Student: The target is a putative lumazine-binding protein from Micromonosporaceae: MDDRSAILATVRDYWDGWFAGDAERMTGALHPDLVKRGAAIDGTLGKLTGVMTADDMTRWTREGEGIATRPVDTTYEVTVDDVYDQIATVTVRSAIYREYLHLVKTQDGWRILNALYTNVS

The starting nanobody, numbered sequentially along its chain, is: QVQLVETGGGLVQPGGSLRLSCTASGFTFSSSAMNWVRQAPGKGLEWLSGIDSDGGNTYYVDSVKGRFTISRDNAKNTLYLQMNSLQPDDTAVYFCARAFGGYIGNIEFFQYWGQGTQVTVSS

The predicted pose of the binder on its target:
Amino acid sequence: MDDRSAILATVRDYWDGWFAGDAERMTGALHPDLVKRGAAIDGTLGKLTGVMTADDMTRWTREGEGIATRPVDTTYEVTVDDVYDQIATVTVRSAIYREYLHLVKTQDGWRILNALYTNVS
Amino acid sequence: QVQLVETGGGLVQPGGSLRLSCTASGFTFSSSAMNWVRQAPGKGLEWLSGIDSDGGNTYYVDSVKGRFTISRDNAKNTLYLQMNSLQPDDTAVYFCARAFGGYIGNIEFFQYWGQGTQVTVSS
């Protein structure tokens, strides 16, 4: 299977899983060692959220956080910025978030290892 | 889209009172706990108060207990903070905020913030 297509599928599981409350899709998209942080979420330059883990993301997805806060426009664009052997970088652009992802290829497929996001004003 | 808009700030003399409002949209307000946070000049964010989704339980940092009262009107999607016996140390920008999962008190995971409303206590 084409690595770019597999990476896109993982990112779609992550994004669509969140807004659908689909914890199985979320779990399948994430590396167990995920580190996710938001930057300047309250508008304060240099301030970071606490670290969000794979367990946090899965739990919040199951609890319906994405459903409860889903915007009217859930469209998004995924750009696979680079793929090198077993690592990749991806940009996701939507109406409410800008997110940069690092993915790693595992024996179970491509998984999101790091995420950095901020709110789109 | 989640939006939070604070109003009701202003200039008040020591010992005075103000009532802050936070109007919410873009999420199911009646199913979510809510929080008030402030930031004094040159200081970090300080969690002040939280209220559960039905208003049955309220929580306060010690420095505001007895002076501040959090409340909500779920029919109007509005959160309130009644502030009495205001002192110069209460001068700050006041924010309403919501955490991932709708939790109370863990400021590090507050994802949704208003723009804030300025409260100035000065003689």
């Amino acid at each position: 299977m084409d690595d770019r297509s597999a990476i896109l599928a993982t990112v779609r599981d992550y994004w669509d899983g969140w807004f659908a409350g689909d914890a199985e899709r979320m779990t399948g998209a994430l590396h167990p060692d995920l580190v996710k942080r938001g930057a300047a979420i309250d508008g304060t330059l240099g301030k970071l959220t606490g670290v969000m883990t794979a367990d946090d993301m899965t739990r919040w997805t199951r609890e319906g956080e994405g459903i409860a806060t889903r915007p009217v426009d859930t469209t998004y664009e995924v750009t696979v910025d680079d793929v090198y052997d077993q690592i990749a970088t991806v940009t996701v652009r939507s109406a409410i978030y800008r997110e940069y992802l690092h993915l790693v290829k595992t024996q179970d497929g491509w998984r999101i290892l790091n995420a950095l996001y901020t709110n789109v004003s | 889209q989640v939006q939070l808009v604070e109003t009701g700030g202003g200039l008040v003399q020591p010992g005075g009172s103000l009532r802050l409002s936070c109007t919410a949209s873009g999420f199911t307000f009646s199913s979510s706990a809510m929080n008030w946070v402030r930031q004094a000049p040159g200081k970090g964010l300080e969690w002040l108060s939280g209220i559960d989704s039905d208003g049955g339980n309220t929580y306060y940092v010690d420095s505001v207990k007895g002076r501040f009262t959090i409340s909500r009107d779920n029919a109007k999607n509005t959160l309130y903070l009644q502030m009495n016996s205001l002192q110069p140390d209460d001068t700050a920008v006041y924010f309403c905020a919501r955490a991932f999962g709708g939790y109370i008190g863990n400021i590090e995971f507050f994802q949704y913030w208003g723009q804030g409303t300025q409260v100035t206590v000065s003689s």

Tutor: All structures and binding effects here are computed predictions, not measurements.

Student: What does F100P in the binder's CDR3 do?

Tutor: Predicted affinity falls. F100 rests against the target's W18, M52, W60 and E65, whereas the proline variant cannot be placed reliably. Proline probably covers less of this largely hydrophobic patch and constrains the loop, so F100 stays.

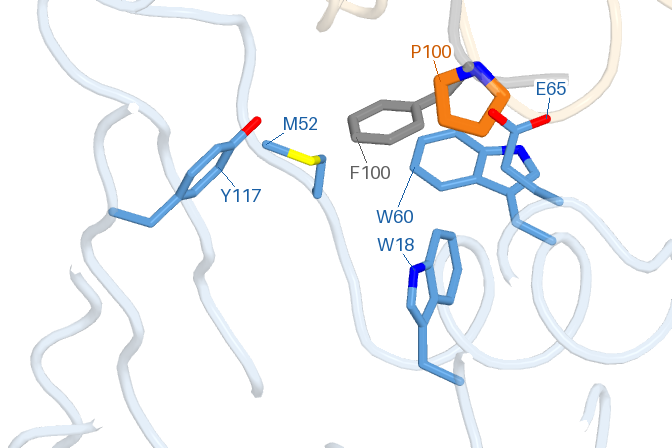
F100P beside target W18, M52, W60, E65 and Y117, with the old side chain gray, the new one orange and target residues blue. Dashes in these pictures mark polar contacts in a single prediction; only those that persist from model to model count as bonds in the text.

Student: And G102N, in the same loop?

Tutor: It is predicted to bind better and becomes the running best. Glycine only grazes the target's E65, and asparagine makes no lasting contact, so the contacts don't explain the gain.

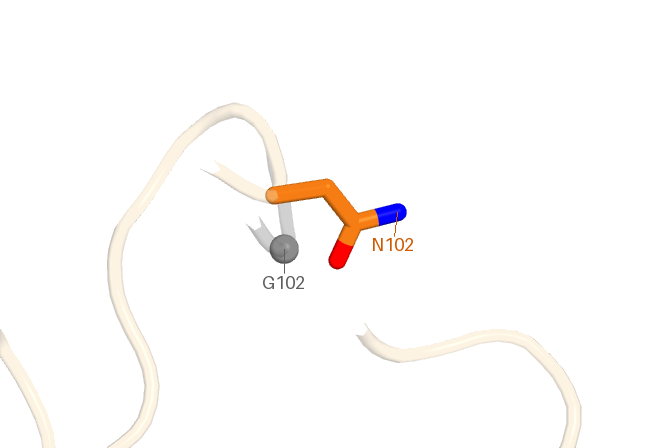
G102N, with no target residue near enough to be drawn.

Student: With N102 in place, what about Y103R and F109E, both in CDR3?

Tutor: That variant is expected to be a far weaker binder. Y103 hydrogen-bonds to the target's R59 and leans on W60, while F109 covers target G50, V51, M52 and W60. No dependable binding pose remains. Charged side chains may suit this surface poorly, though neither substitution can be blamed alone.

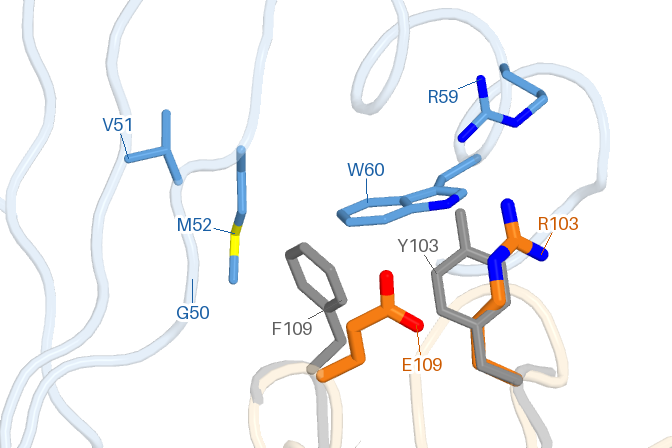
Y103R and F109E laid onto the earlier design's pose, with target G50, V51, M52, R59 and W60.

Student: How does F100Y with Y103N fare?

Tutor: It comes out far behind in the prediction. Y100 touches the same target residues as phenylalanine, but N103 gives up the contacts with target R59 and W60, and the binder's F109 loses target M52. The loss at 103 is a plausible cause, although the added hydroxyl at 100 could also matter.

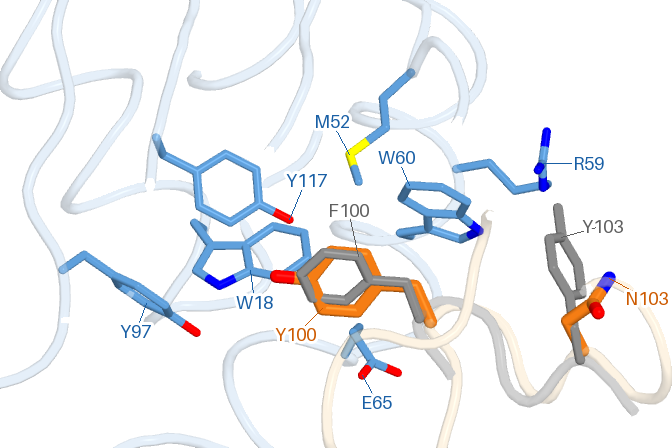
F100Y and Y103N with target W18, M52, R59, W60, E65, Y97 and Y117.

Student: What happens with Q111F, near the end of CDR3?

Tutor: Predicted affinity falls sharply. Q111 hydrogen-bonds to the target's Y117 and N119 and lies against Y117. With phenylalanine the modelled complex becomes uncertain, perhaps because a large, rigid ring fits badly here.

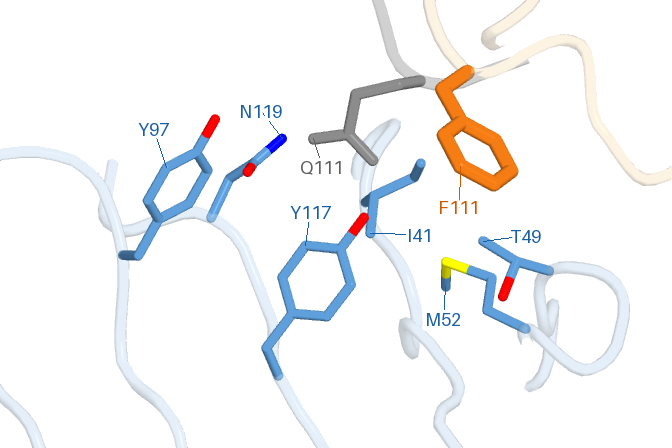
Q111F among target I41, T49, M52, Y97, Y117 and N119.

Student: And F27G, over in CDR1?

Tutor: It is predicted to bind worse. F27 sits against the target's T69, while glycine only brushes A68 and T69. The binder's Q1 gains a contact with target P71, and its Y103 a hydrogen bond to target W60, but these apparently don't make up for the missing ring.

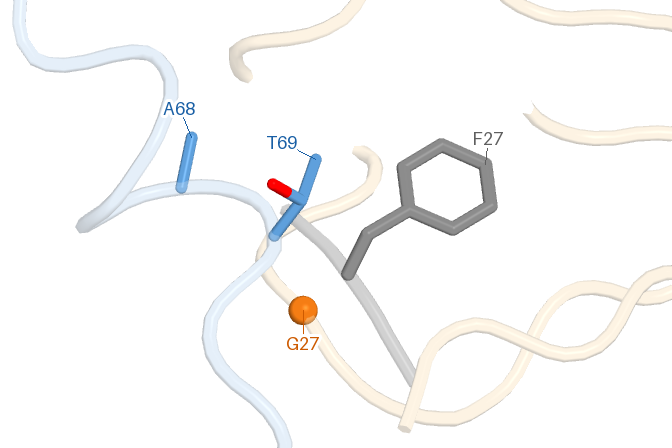
F27G next to target A68 and T69.

Student: Suppose T28S in CDR1 is combined with F109W in CDR3?

Tutor: The pair is predicted to be deleterious. S28 keeps the backbone hydrogen bond to the target's A68 and also nestles against that residue. W109, however, retains only target W60, losing G50, V51 and M52. The larger ring may not settle where phenylalanine does, though its effect isn't isolated.

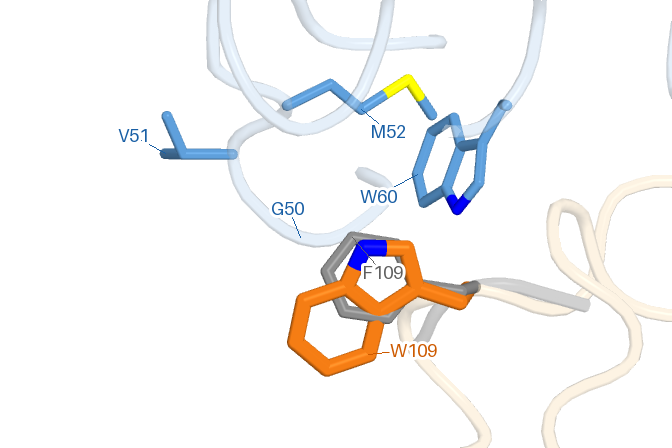
F109W with target G50, V51, M52 and W60.

Student: What about F27I together with E108Y in CDR3?

Tutor: This variant is predicted to bind much worse. In the running best, F27 touches target T69, and E108 lies against target G50, hydrogen-bonding backbone to backbone. Tyrosine could in principle keep that bond, but the variant has no trustworthy pose to show which substitution does the harm.

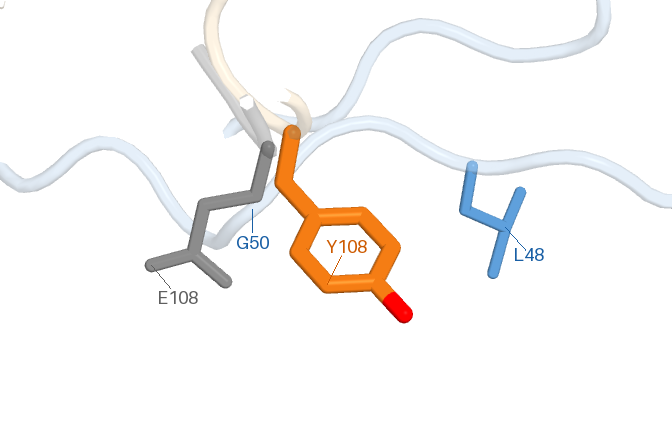
E108Y near target L48 and G50.

Student: And G26R in CDR1 with F100I?

Tutor: Predicted affinity rises, and both join N102 in the running best. I100 keeps phenylalanine's contacts with target W18, M52, W60 and E65, suggesting that this patch accepts a hydrophobic side chain without a ring. Position 26 stays peripheral, trading glancing contact with target A68 and T69 for the same with R70. The binder's T28 now rests on target A68, while its Q1 leaves target I96. Neither substitution can take the credit alone.

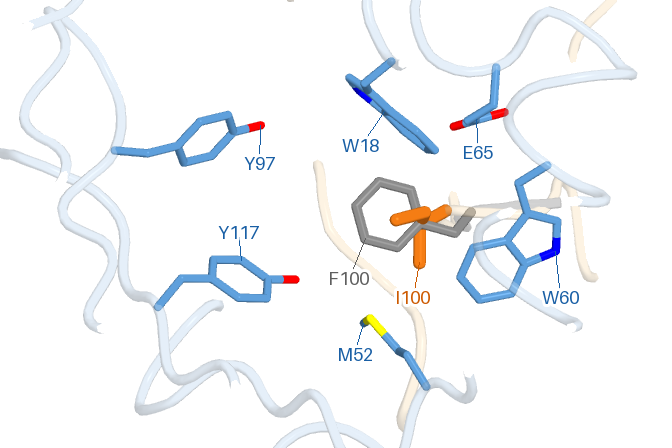
F100I among target W18, M52, W60, E65, Y97 and Y117.

Student: On that background, what does S31F in CDR1 do?

Tutor: It comes out behind in the prediction. Serine just reaches the target's A68, and phenylalanine finds no stable partner, although the binder's Q1 returns to target I96. The ring may simply add exposed hydrophobic surface.

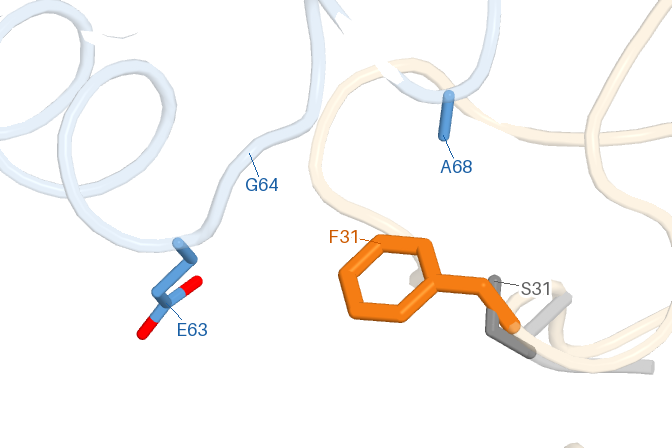
S31F with target E63, G64 and A68.

Student: How about Y103W with F109L?

Tutor: Predicted affinity drops steeply. Y103 engages target R59 and W60, and F109 spans target G50 to M52 and W60, but their replacements yield no reliable pose. Both new side chains are hydrophobic, which suggests that shape or the tyrosine hydroxyl matters too.

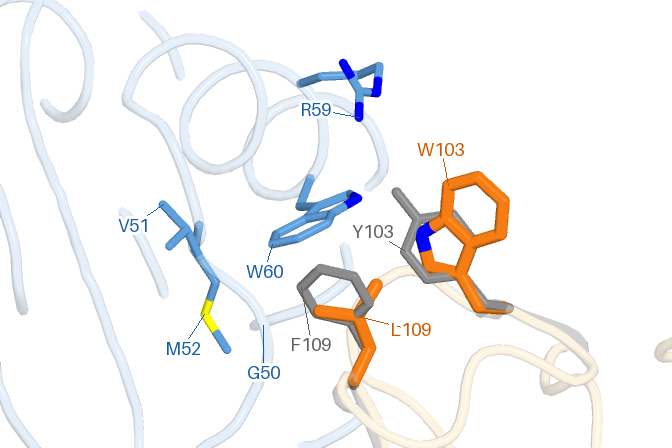
Y103W and F109L with target G50, V51, M52, R59 and W60.

Student: What does T28D do?

Tutor: It is predicted to be neutral, so T28 stays. Both residues lie against the target's A68 and hydrogen-bond to it through the backbone, a bond that needs no particular side chain. The binder's Q1 regains target I96 without evident benefit.

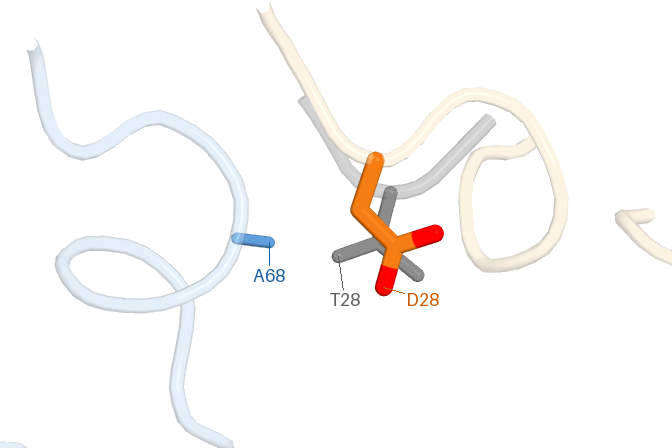
T28D beside target A68.

Student: And N102Y?

Tutor: It is expected to be a much weaker binder. In the running best, N102 only skims the target's E65, whereas tyrosine presses on target E63 and hydrogen-bonds to its backbone. These added contacts don't explain the loss. Possibly the loop accommodates a bulky residue poorly here.

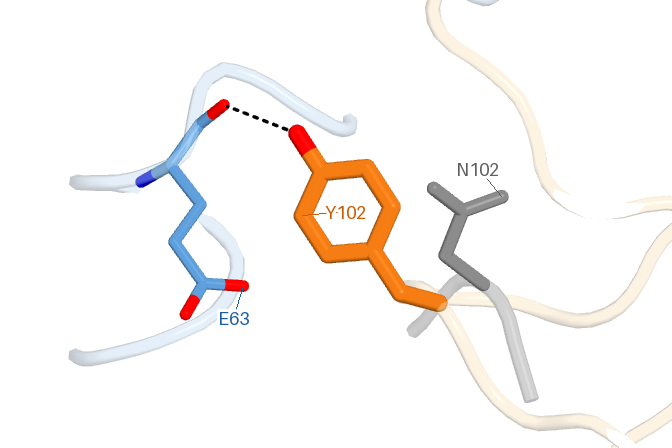
N102Y beside target E63.

Student: What comes of F27W plus F110Y in CDR3?

Tutor: The combination is predicted to be strongly deleterious. F27 rests on target T69, and F110 makes only marginal contact with target I41. With both enlarged, the binder's placement is uncertain. Crowding is possible, but it can't be assigned to either site.

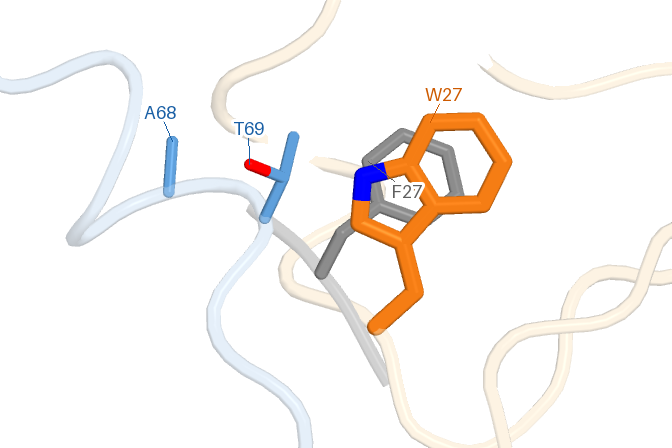
F27W near target A68 and T69.

Student: And I100S with Y112F, both in CDR3?

Tutor: That variant falls far behind in the prediction and has no dependable pose. Serine is small and polar where I100 meets target W18, M52, W60 and E65. Y112 leans on and hydrogen-bonds to target T69, and phenylalanine lacks its hydroxyl. Either change could be costly.

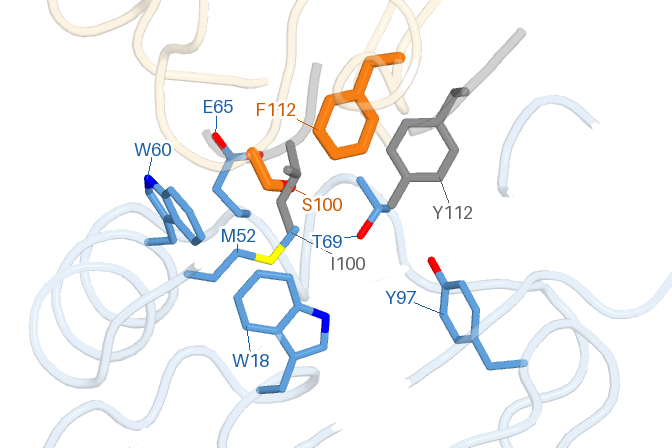
I100S and Y112F with target W18, M52, W60, E65, T69 and Y97.

Student: How does Q111V fare?

Tutor: It is expected to be a stronger binder and becomes the running best. Valine gives up glutamine's hydrogen bonds to target Y117 and N119 and sits against target I41 instead, while the binder's Q1 returns to target I96. Those bonds therefore seem dispensable, and the trouble with Q111F more likely lies in its size or shape.

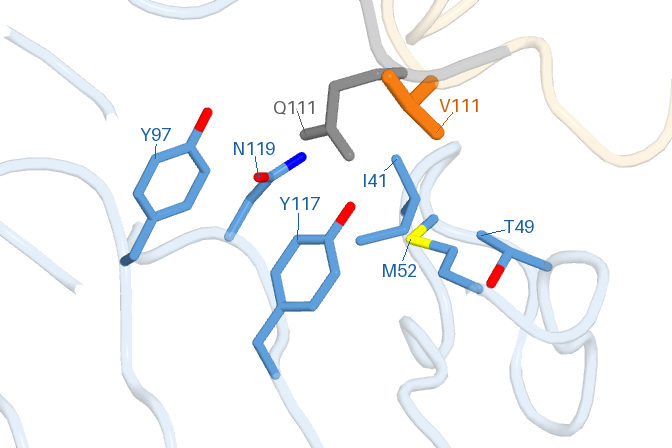
Q111V among target I41, T49, M52, Y97, Y117 and N119.

Student: What about T28D now that V111 is present?

Tutor: Predicted affinity is essentially unchanged, and threonine is kept. Aspartate again preserves both the backbone hydrogen bond and the close contact with target A68.

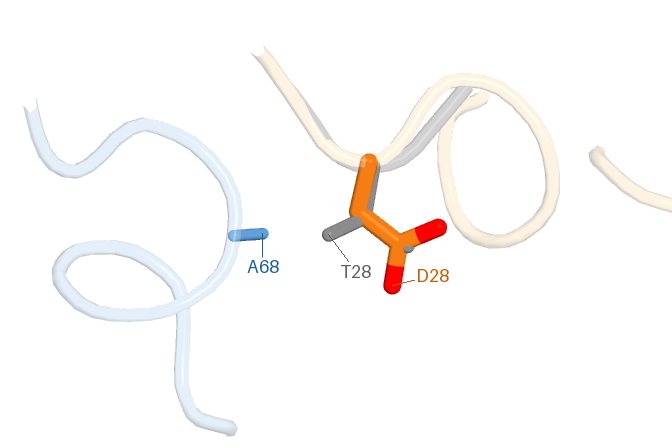
T28D with target A68.

Student: Which design is best overall?

Tutor: The one carrying G26R, F100I, G102N and Q111V, which has a confidently modelled interface and is predicted to bind far better than the start: QVQLVETGGGLVQPGGSLRLSCTASRFTFSSSAMNWVRQAPGKGLEWLSGIDSDGGNTYYVDSVKGRFTISRDNAKNTLYLQMNSLQPDDTAVYFCARAIGNYIGNIEFFVYWGQGTQVTVSS

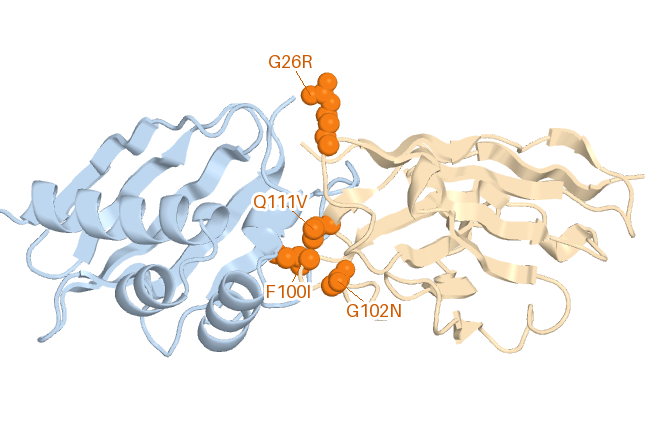
The final complex, with the target pale blue, the binder pale orange and side chains that differ from the start as orange spheres.

Student: So what does this target want from a binder?

Tutor: The predictions favor a CDR3 that covers the hydrophobic surface around target W18, M52 and W60, using isoleucine or phenylalanine at 100, tyrosine at 103 and phenylalanine at 109. They also favor a compact valine at 111, against target I41, and asparagine at 102, for reasons the contacts don't reveal.

Around this core, the binder's F27 and Y112 meet target T69, and its R98 forms a salt bridge with target E65, though no variant tests R98. Binder positions 28 and 108 make backbone hydrogen bonds to target A68 and G50 respectively, and 28 accepts threonine or aspartate.

The predictions disfavor proline at 100, glycine at 27, and the aromatic rings tried at 31, 102 and 111. Every variant replacing Y103 or F109 also comes out behind, although each carries a second substitution. Overall, they favor hydrophobic side chains of a fitting size and shape over extra bulk or extra hydrogen bonds for their own sake.